A phenylalanine sits on a strand of the lipoate–protein ligase from the Stenosarchaea group, its nonpolar ring flanked in the sequence by acidic residues. This ligase is our target, and the starting design is a helical minibinder of 89 residues.

Target sequence: MKAESSVKVEDGKLVKAKIEYGNSIRDVEIRGDFFLEPPEALKQIQKKIKGLPTDTSQKEIAELLEDVEADFIGFSRESVAEAVTQAVEGGEE

Starting binder: GLDFLRDFLEAGLENAEELAKNYDEFLFYFENLFEEIKERVKQIEDEEKQESILSIFDTALEFIKKRGKTERAIKRLFEKIYEIIQELQ

This is the structural model for those sequences.
Amino acid sequence: MKAESSVKVEDGKLVKAKIEYGNSIRDVEIRGDFFLEPPEALKQIQKKIKGLPTDTSQKEIAELLEDVEADFIGFSRESVAEAVTQAVEGGEE
Amino acid sequence: GLDFLRDFLEAGLENAEELAKNYDEFLFYFENLFEEIKERVKQIEDEEKQESILSIFDTALEFIKKRGKTERAIKRLFEKIYEIIQELQ
Repeated sequence: MKAESSVKVEDGKLVKAKIEYGNSIRDVEIRGDFFLEPPEALKQIQKKIKGLPTDTSQKEIAELLEDVEADFIGFSRESVAEAVTQAVEGGEE
Repeated sequence: GLDFLRDFLEAGLENAEELAKNYDEFLFYFENLFEEIKERVKQIEDEEKQESILSIFDTALEFIKKRGKTERAIKRLFEKIYEIIQELQ
């Protein structure tokens, strides 16, 4: 299945998650009004999410992203996790 | 509409090396520009466009303060803002 979500963080900044999934997350694209430093860390974030069980909790996703060494500017690991879980939840029904 | 932002962003890309050499002046200029942007976006009827423009400039200011001292970083800053502005049109 394919799904997309948008999550607004404080001050109206936006994080979008575009997900392809089945029993597990097959693909994920994270976009938004943010900067990630170094920018190469975005691929690491997406790799950490790819392959997770589709029912992985928001808390578990955020905890996995703690292993990604980067500066999140304008968003957070929690914002990414929320966007992913909202995309999956919107698509399940 | 947003053509005044596009001209500014193109100038920033063309001058990124000089901006990097004069970081404190660049930061001060960008802070003042953001105040001008806040006033100018009031003329935009679409509130979501207004919010998006303010959001990317606010985040850009944070980026400049944390990472914006090199020509490469400044180019990425302007490229990202340009990208967002184009999506709004």

All structures and binding effects here are computed predictions, not laboratory measurements. Each variant is built on the reference, the best design so far, and its substitutions carry forward only if it becomes the new reference.

## Variant 1: F63->Q

Against the target, F63->Q is predicted to perform worse than the reference. A polar amide replaces an aromatic ring on binder helix 3. Neither design can be placed reliably on the target, so contacts cannot explain the drop.

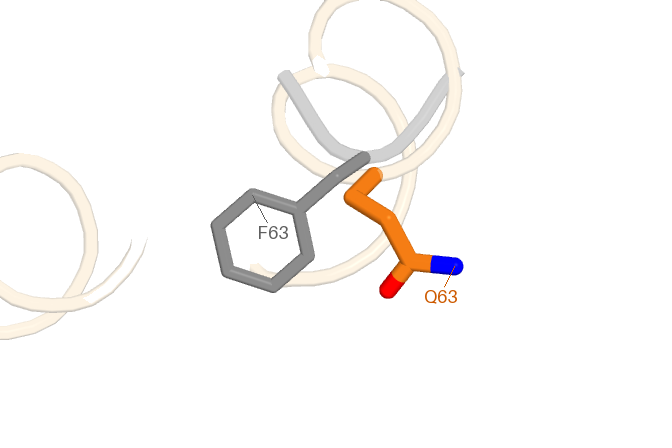
F63->Q, with the old binder overlaid on the new pose, the old side chain gray and the new one orange; target residues, blue elsewhere, are too distant to appear. In every panel, a dashed line is a polar contact in that particular model; the text goes by what most predictions agree on, which may be fewer bonds.

## Variant 2: T59->V + A60->V + I84->F

The modelled binding of T59->V + A60->V + I84->F underperforms the reference. Helix 3 loses a hydroxyl and gains nonpolar bulk, while helix 4 gains a ring. The pose remains uncertain, and no single substitution can be blamed.

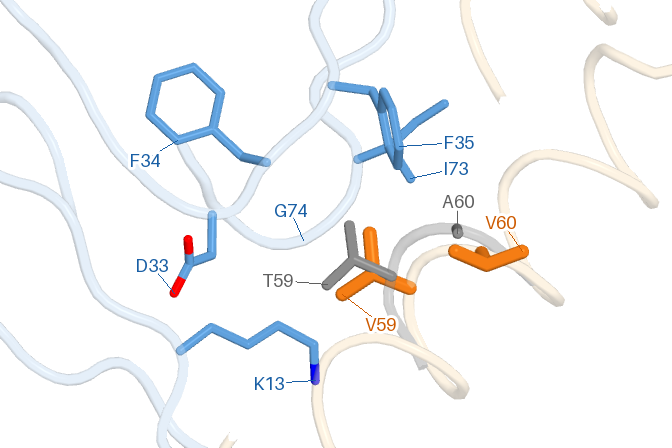
T59->V + A60->V, with target K13, D33, F34, F35 and I73.

## Variant 3: R72->E

With R72->E, binding is expected to be about as strong as in the reference. The substitution reverses a charge on helix 4, but yields no dependable pose and is not kept.

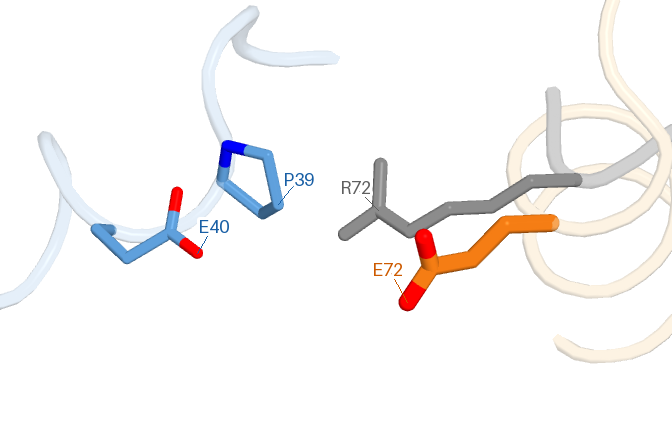
R72->E, with target P39 and E40.

## Variant 4: A60->E + R76->K

Introduced into this binder, A60->E + R76->K is a predicted setback. Helix 3 gains an acid, and helix 4 trades one positive side chain for another. Without a settled pose, the cause stays open.

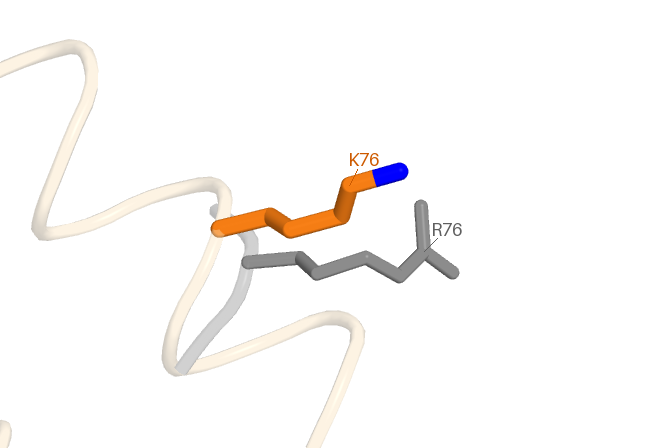
R76->K, with the old binder overlaid on the new pose and no target residue near enough to show.

## Variant 5: K80->Y

K80->Y performs worse than the reference in the predictions. A flexible, positive side chain on helix 4 becomes a neutral aromatic one, again with no trustworthy contacts to interpret.

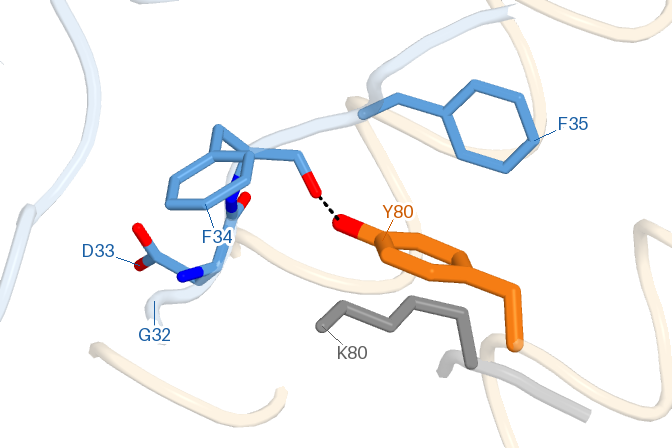
K80->Y, with target G32, D33, F34 and F35.

## Variant 6: I84->V

The computed binding of I84->V parallels the reference. Trimming one carbon from this helix 4 side chain leaves the pose unresolved, and the starting design remains the reference.

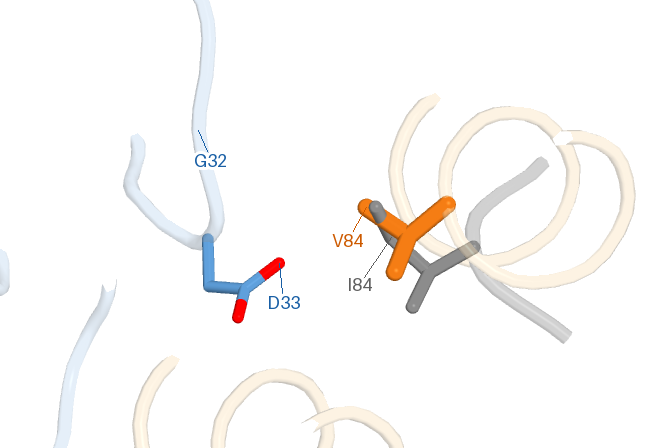
I84->V, with target G32 and D33.

## Variant 7: I56->V + R67->Y + L77->M

With I56->V + R67->Y + L77->M, predicted binding is stronger than in the reference. The binder now has a well-defined place on the target. On helix 3, V56 rests against target D33, while Y67 lies against target E37 and I73 and hydrogen bonds to target D71. On helix 4, M77 meets target F35, the strand phenylalanine.

Tyrosine offers both a ring for packing and a hydroxyl for an acid, and flexible methionine fits well against aromatic rings. Either could help, but the credit cannot be divided. All three substitutions enter the new reference.

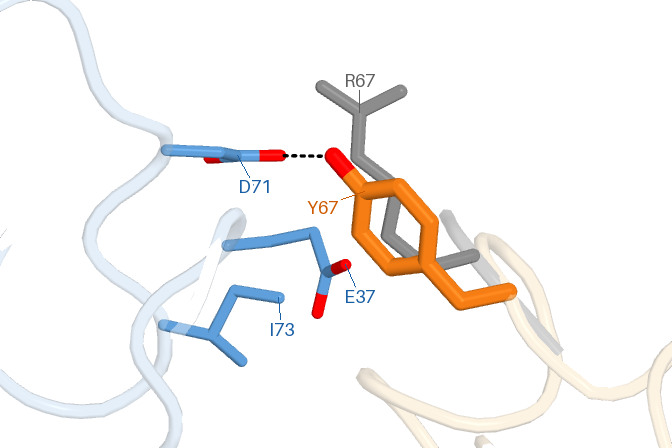
R67->Y, with target E37, D71 and I73.

## Variant 8: R76->V

R76->V is a neutral change for predicted binding and is not kept. On helix 4, the arginine forms a salt bridge with target E37, hydrogen bonds to the backbone of target L36 and touches target P39. Valine exchanges all this for contact with target F35, suggesting that nonpolar packing can make up for the lost interactions.

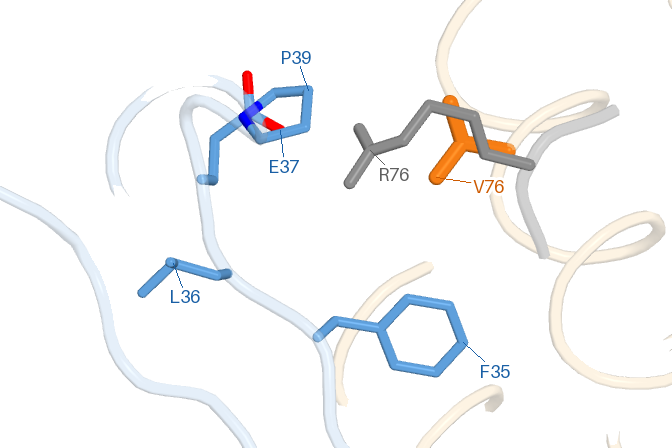
R76->V, with target F35, L36, E37 and P39.

## Variant 9: K80->R

Against the target, K80->R is computed to perform worse than the reference. The lysine lies along target F35 and hydrogen bonds to the backbone of target G32. Arginine keeps both contacts and also reaches the backbone of target F34.

Elsewhere, however, binder S55 loses its hydrogen bond to target D33, and binder R76 loses its bond to target L36. Accommodating the larger group may cost more than it earns in this design.

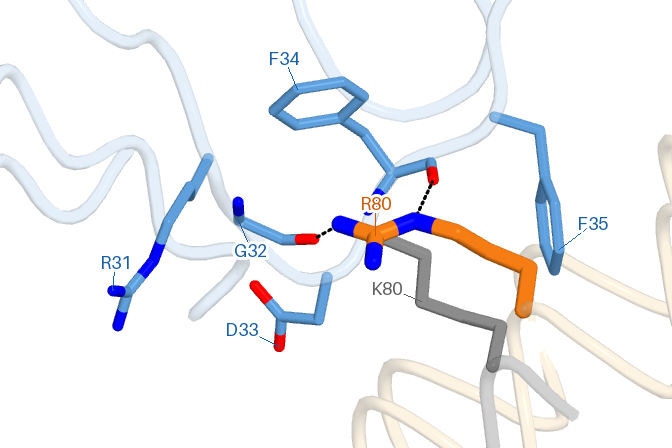
K80->R, with target R31, G32, D33, F34 and F35.

## Variant 10: K66->H

The predicted binding of K66->H falls short of the reference. This helix 3 lysine forms a salt bridge with target D71, whereas histidine, shorter and mostly uncharged, finds no lasting partner. Binder R76 also loses its hydrogen bond to target L36. The missing charge pair is a likely contributor.

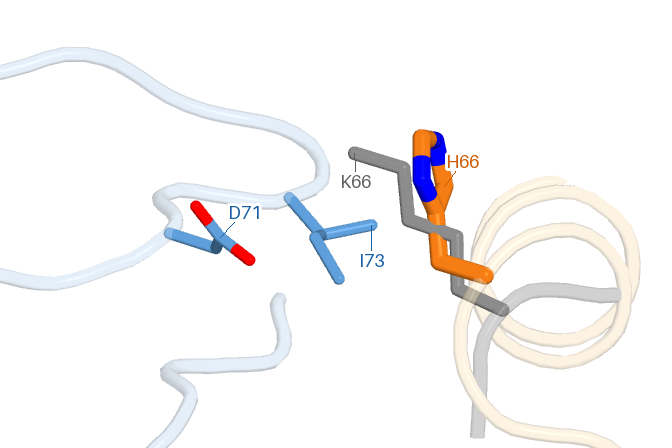
K66->H, with target D71 and I73.

## Variant 11: S55->F + R76->E + E87->K

With S55->F + R76->E + E87->K, modelled binding is weaker than in the reference. On helix 3, position 55 trades its hydrogen bond to target D33 for packing against target G12. On helix 4, salt bridges give way to like-charge pairs: binder E76 near target E37, and binder K87 near target R31.

Binder V56 also leaves target D33, and binder D58 loses its salt bridge to target K13. Repulsion plausibly contributes, though no substitution is isolated.

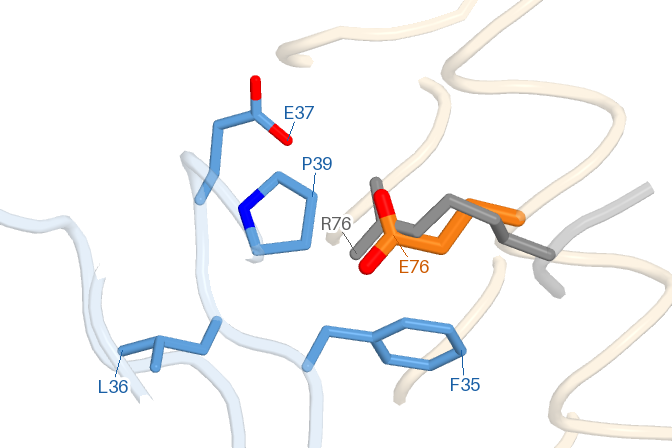
R76->E, with target F35, L36, E37 and P39.

## Variant 12: R76->Y

Introduced into this binder, R76->Y is a predicted improvement and gives the new reference. Tyrosine gives up the salt bridge to target E37, but keeps the contact with target P39 and the backbone hydrogen bond to target L36, and adds packing against target F35. It seems to combine the packing of valine with the hydrogen bonding of arginine.

Meanwhile, binder K80 gains a hydrogen bond to the backbone of target F34, and binder V56 and I84 lose touch with target D33.

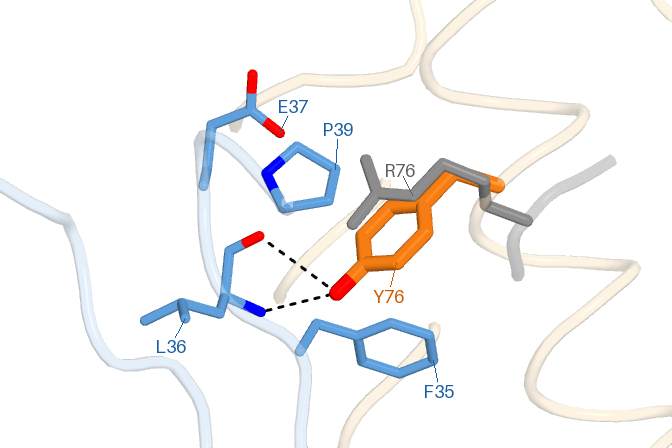
R76->Y, with target F35, L36, E37 and P39.

## Variant 13: T59->N

T59->N is predicted to perform better than the reference and carries forward. The helix 3 threonine touches target K13, F34, F35 and I73 and hydrogen bonds to the backbone of target D33. Asparagine lets go of target F34 and I73, keeps the rest and adds a hydrogen bond to target K13.

Its amide can donate and accept hydrogen bonds through separate atoms, which may suit a spot between a backbone and a lysine. New packing could also help: binder V56 now meets target D33 and F35, and binder F63 meets target E37.

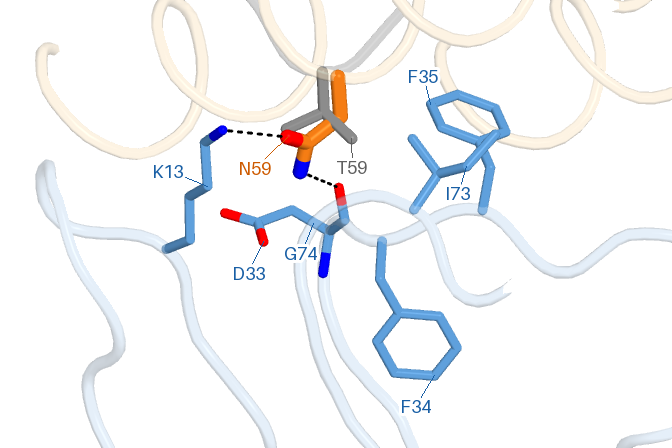
T59->N, with target K13, D33, F34, F35 and I73.

## Variant 14: K80->H

The modelled binding of K80->H matches the reference, so lysine stays. Histidine preserves the hydrogen bonds to the backbone of target G32 and F34, along with the packing against target F35. Those interactions may matter more here than a full positive charge.

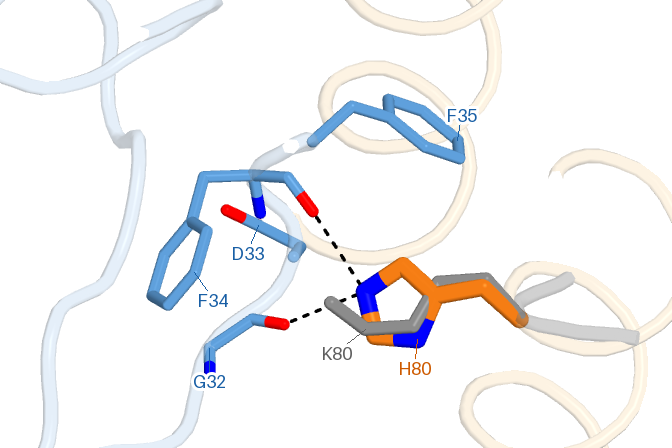
K80->H, with target G32, D33, F34 and F35.

## Variant 15: I74->L + I84->V

With I74->L + I84->V, computed binding is stronger than in the reference, and both helix 4 substitutions are kept. The contacts do not explain why: binder position 74 has no stable target contact before or after, and position 84 touches target D33 either way. I84->V alone is neutral in variant 6, but that different background cannot settle which substitution helps here.

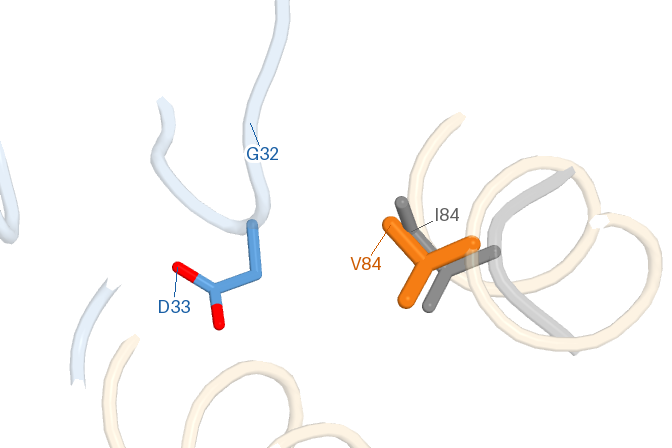
I84->V, with target G32 and D33.

## Variant 16: E48->D

E48->D is expected to be neutral for binding and is not adopted. The helix 3 glutamate only grazes target K8, while aspartate forms a salt bridge with it. Binder E51 already pairs with that lysine, so another acid may have little to add.

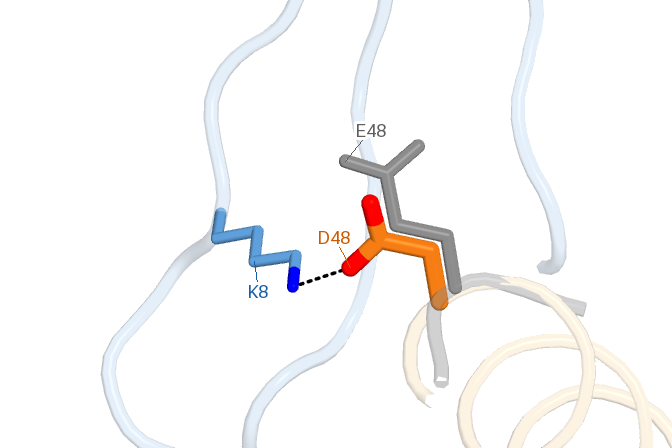
E48->D, with target K8.

## Variant 17: E14->K + S52->T + K80->R

In the predictions, E14->K + S52->T + K80->R performs on par with the reference, which stays unchanged. Position 14 on helix 1 has no persistent target contact, and position 52 on helix 3 only brushes target D33 with either side chain. Arginine repeats the lysine's contacts, and binder I81 gains contact with target F35. The setback of variant 9 does not recur, perhaps because of the changed background or the accompanying substitutions.

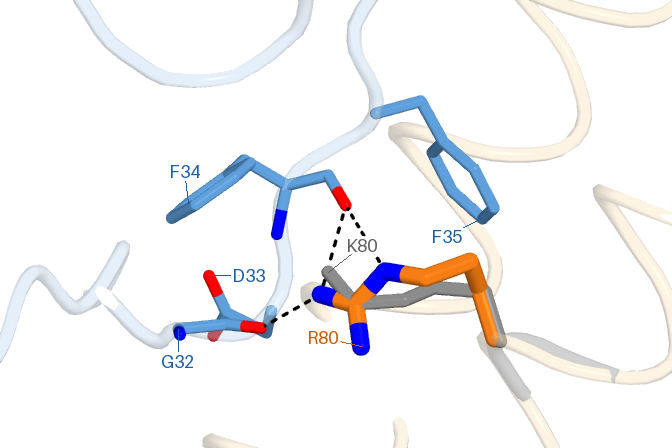
K80->R, with target G32, D33, F34 and F35.

## Variant 18: E51->K + Y67->V

The predicted binding of E51->K + Y67->V underperforms the reference by a wide margin. On helix 3, position 51 loses its salt bridge to target K8. Valine at 67 still touches target E37, but loses the tyrosine's packing against target D71 and I73 and its hydrogen bond to D71. The salt bridge from binder K66 to target D71 disappears too, so the damage may extend beyond the substituted residues.

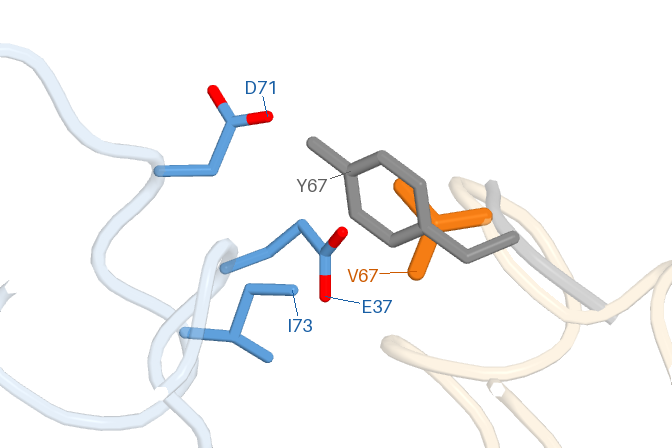
Y67->V, with target E37, D71 and I73.

## Variant 19: E17->R + E51->Q + K80->R

With E17->R + E51->Q + K80->R, modelled binding is about as strong as in the reference, and nothing carries forward. Position 17 on helix 1 has no stable target partner, and arginine at 80 again keeps the lysine's contacts.

Glutamine at 51 loses the salt bridge to target K8 with no evident net cost. This points toward Y67->V as the main problem in variant 18, although lysine at 51 could be more harmful than glutamine.

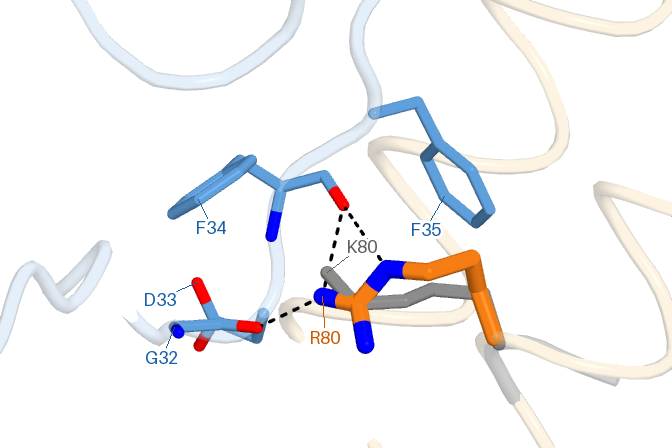
K80->R, with target G32, D33, F34 and F35.

## What this target wants

The best design is variant 15, which carries I56->V + T59->N + R67->Y + I74->L + R76->Y + L77->M + I84->V. It is predicted to bind far better than the start, with a confidently modelled interface.

Final binder: GLDFLRDFLEAGLENAEELAKNYDEFLFYFENLFEEIKERVKQIEDEEKQESILSVFDNALEFIKKYGKTERALKYMFEKIYEVIQELQ

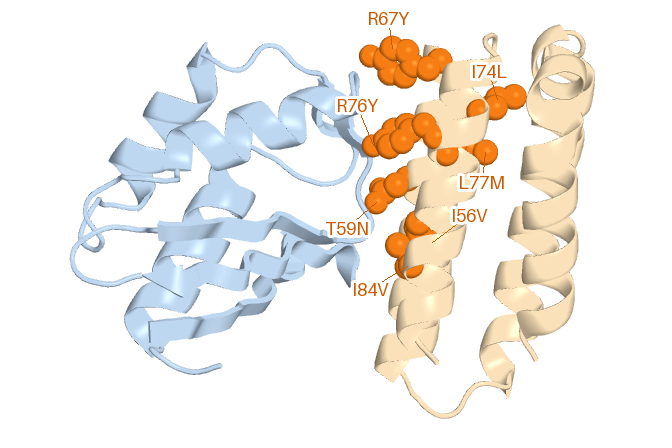
The final complex, with the target pale blue, the binder pale orange and side chains that differ from the start as orange spheres.

The predictions favor surrounding target F35 with packing from helices 3 and 4, including the nonpolar binder residues V56, A60, F63 and M77. Beside these, they favor side chains that both pack and hydrogen bond: tyrosine at 76 for target F35, P39 and the L36 backbone, asparagine at 59 for target K13 and the D33 backbone, and tyrosine at 67 for target E37, D71 and I73. Binder position 80 suits a donor that reaches the backbone of target G32 and F34. Lysine and histidine serve about equally, while arginine shows no advantage.

Complementary charges complete the modelled interface, with binder D58, K66, R72 and E87 facing target K13, D71, E37 and R31, respectively. Binder K66 has the clearest support, whereas salt bridges to target K8 appear to matter little.

The predictions argue against giving up the contacts with target D71. On the less direct evidence of combined substitutions, they also discourage shrinking binder Y67, replacing the hydrogen-bonding binder S55 with a bulky ring, and placing like charges beside target E37 or R31.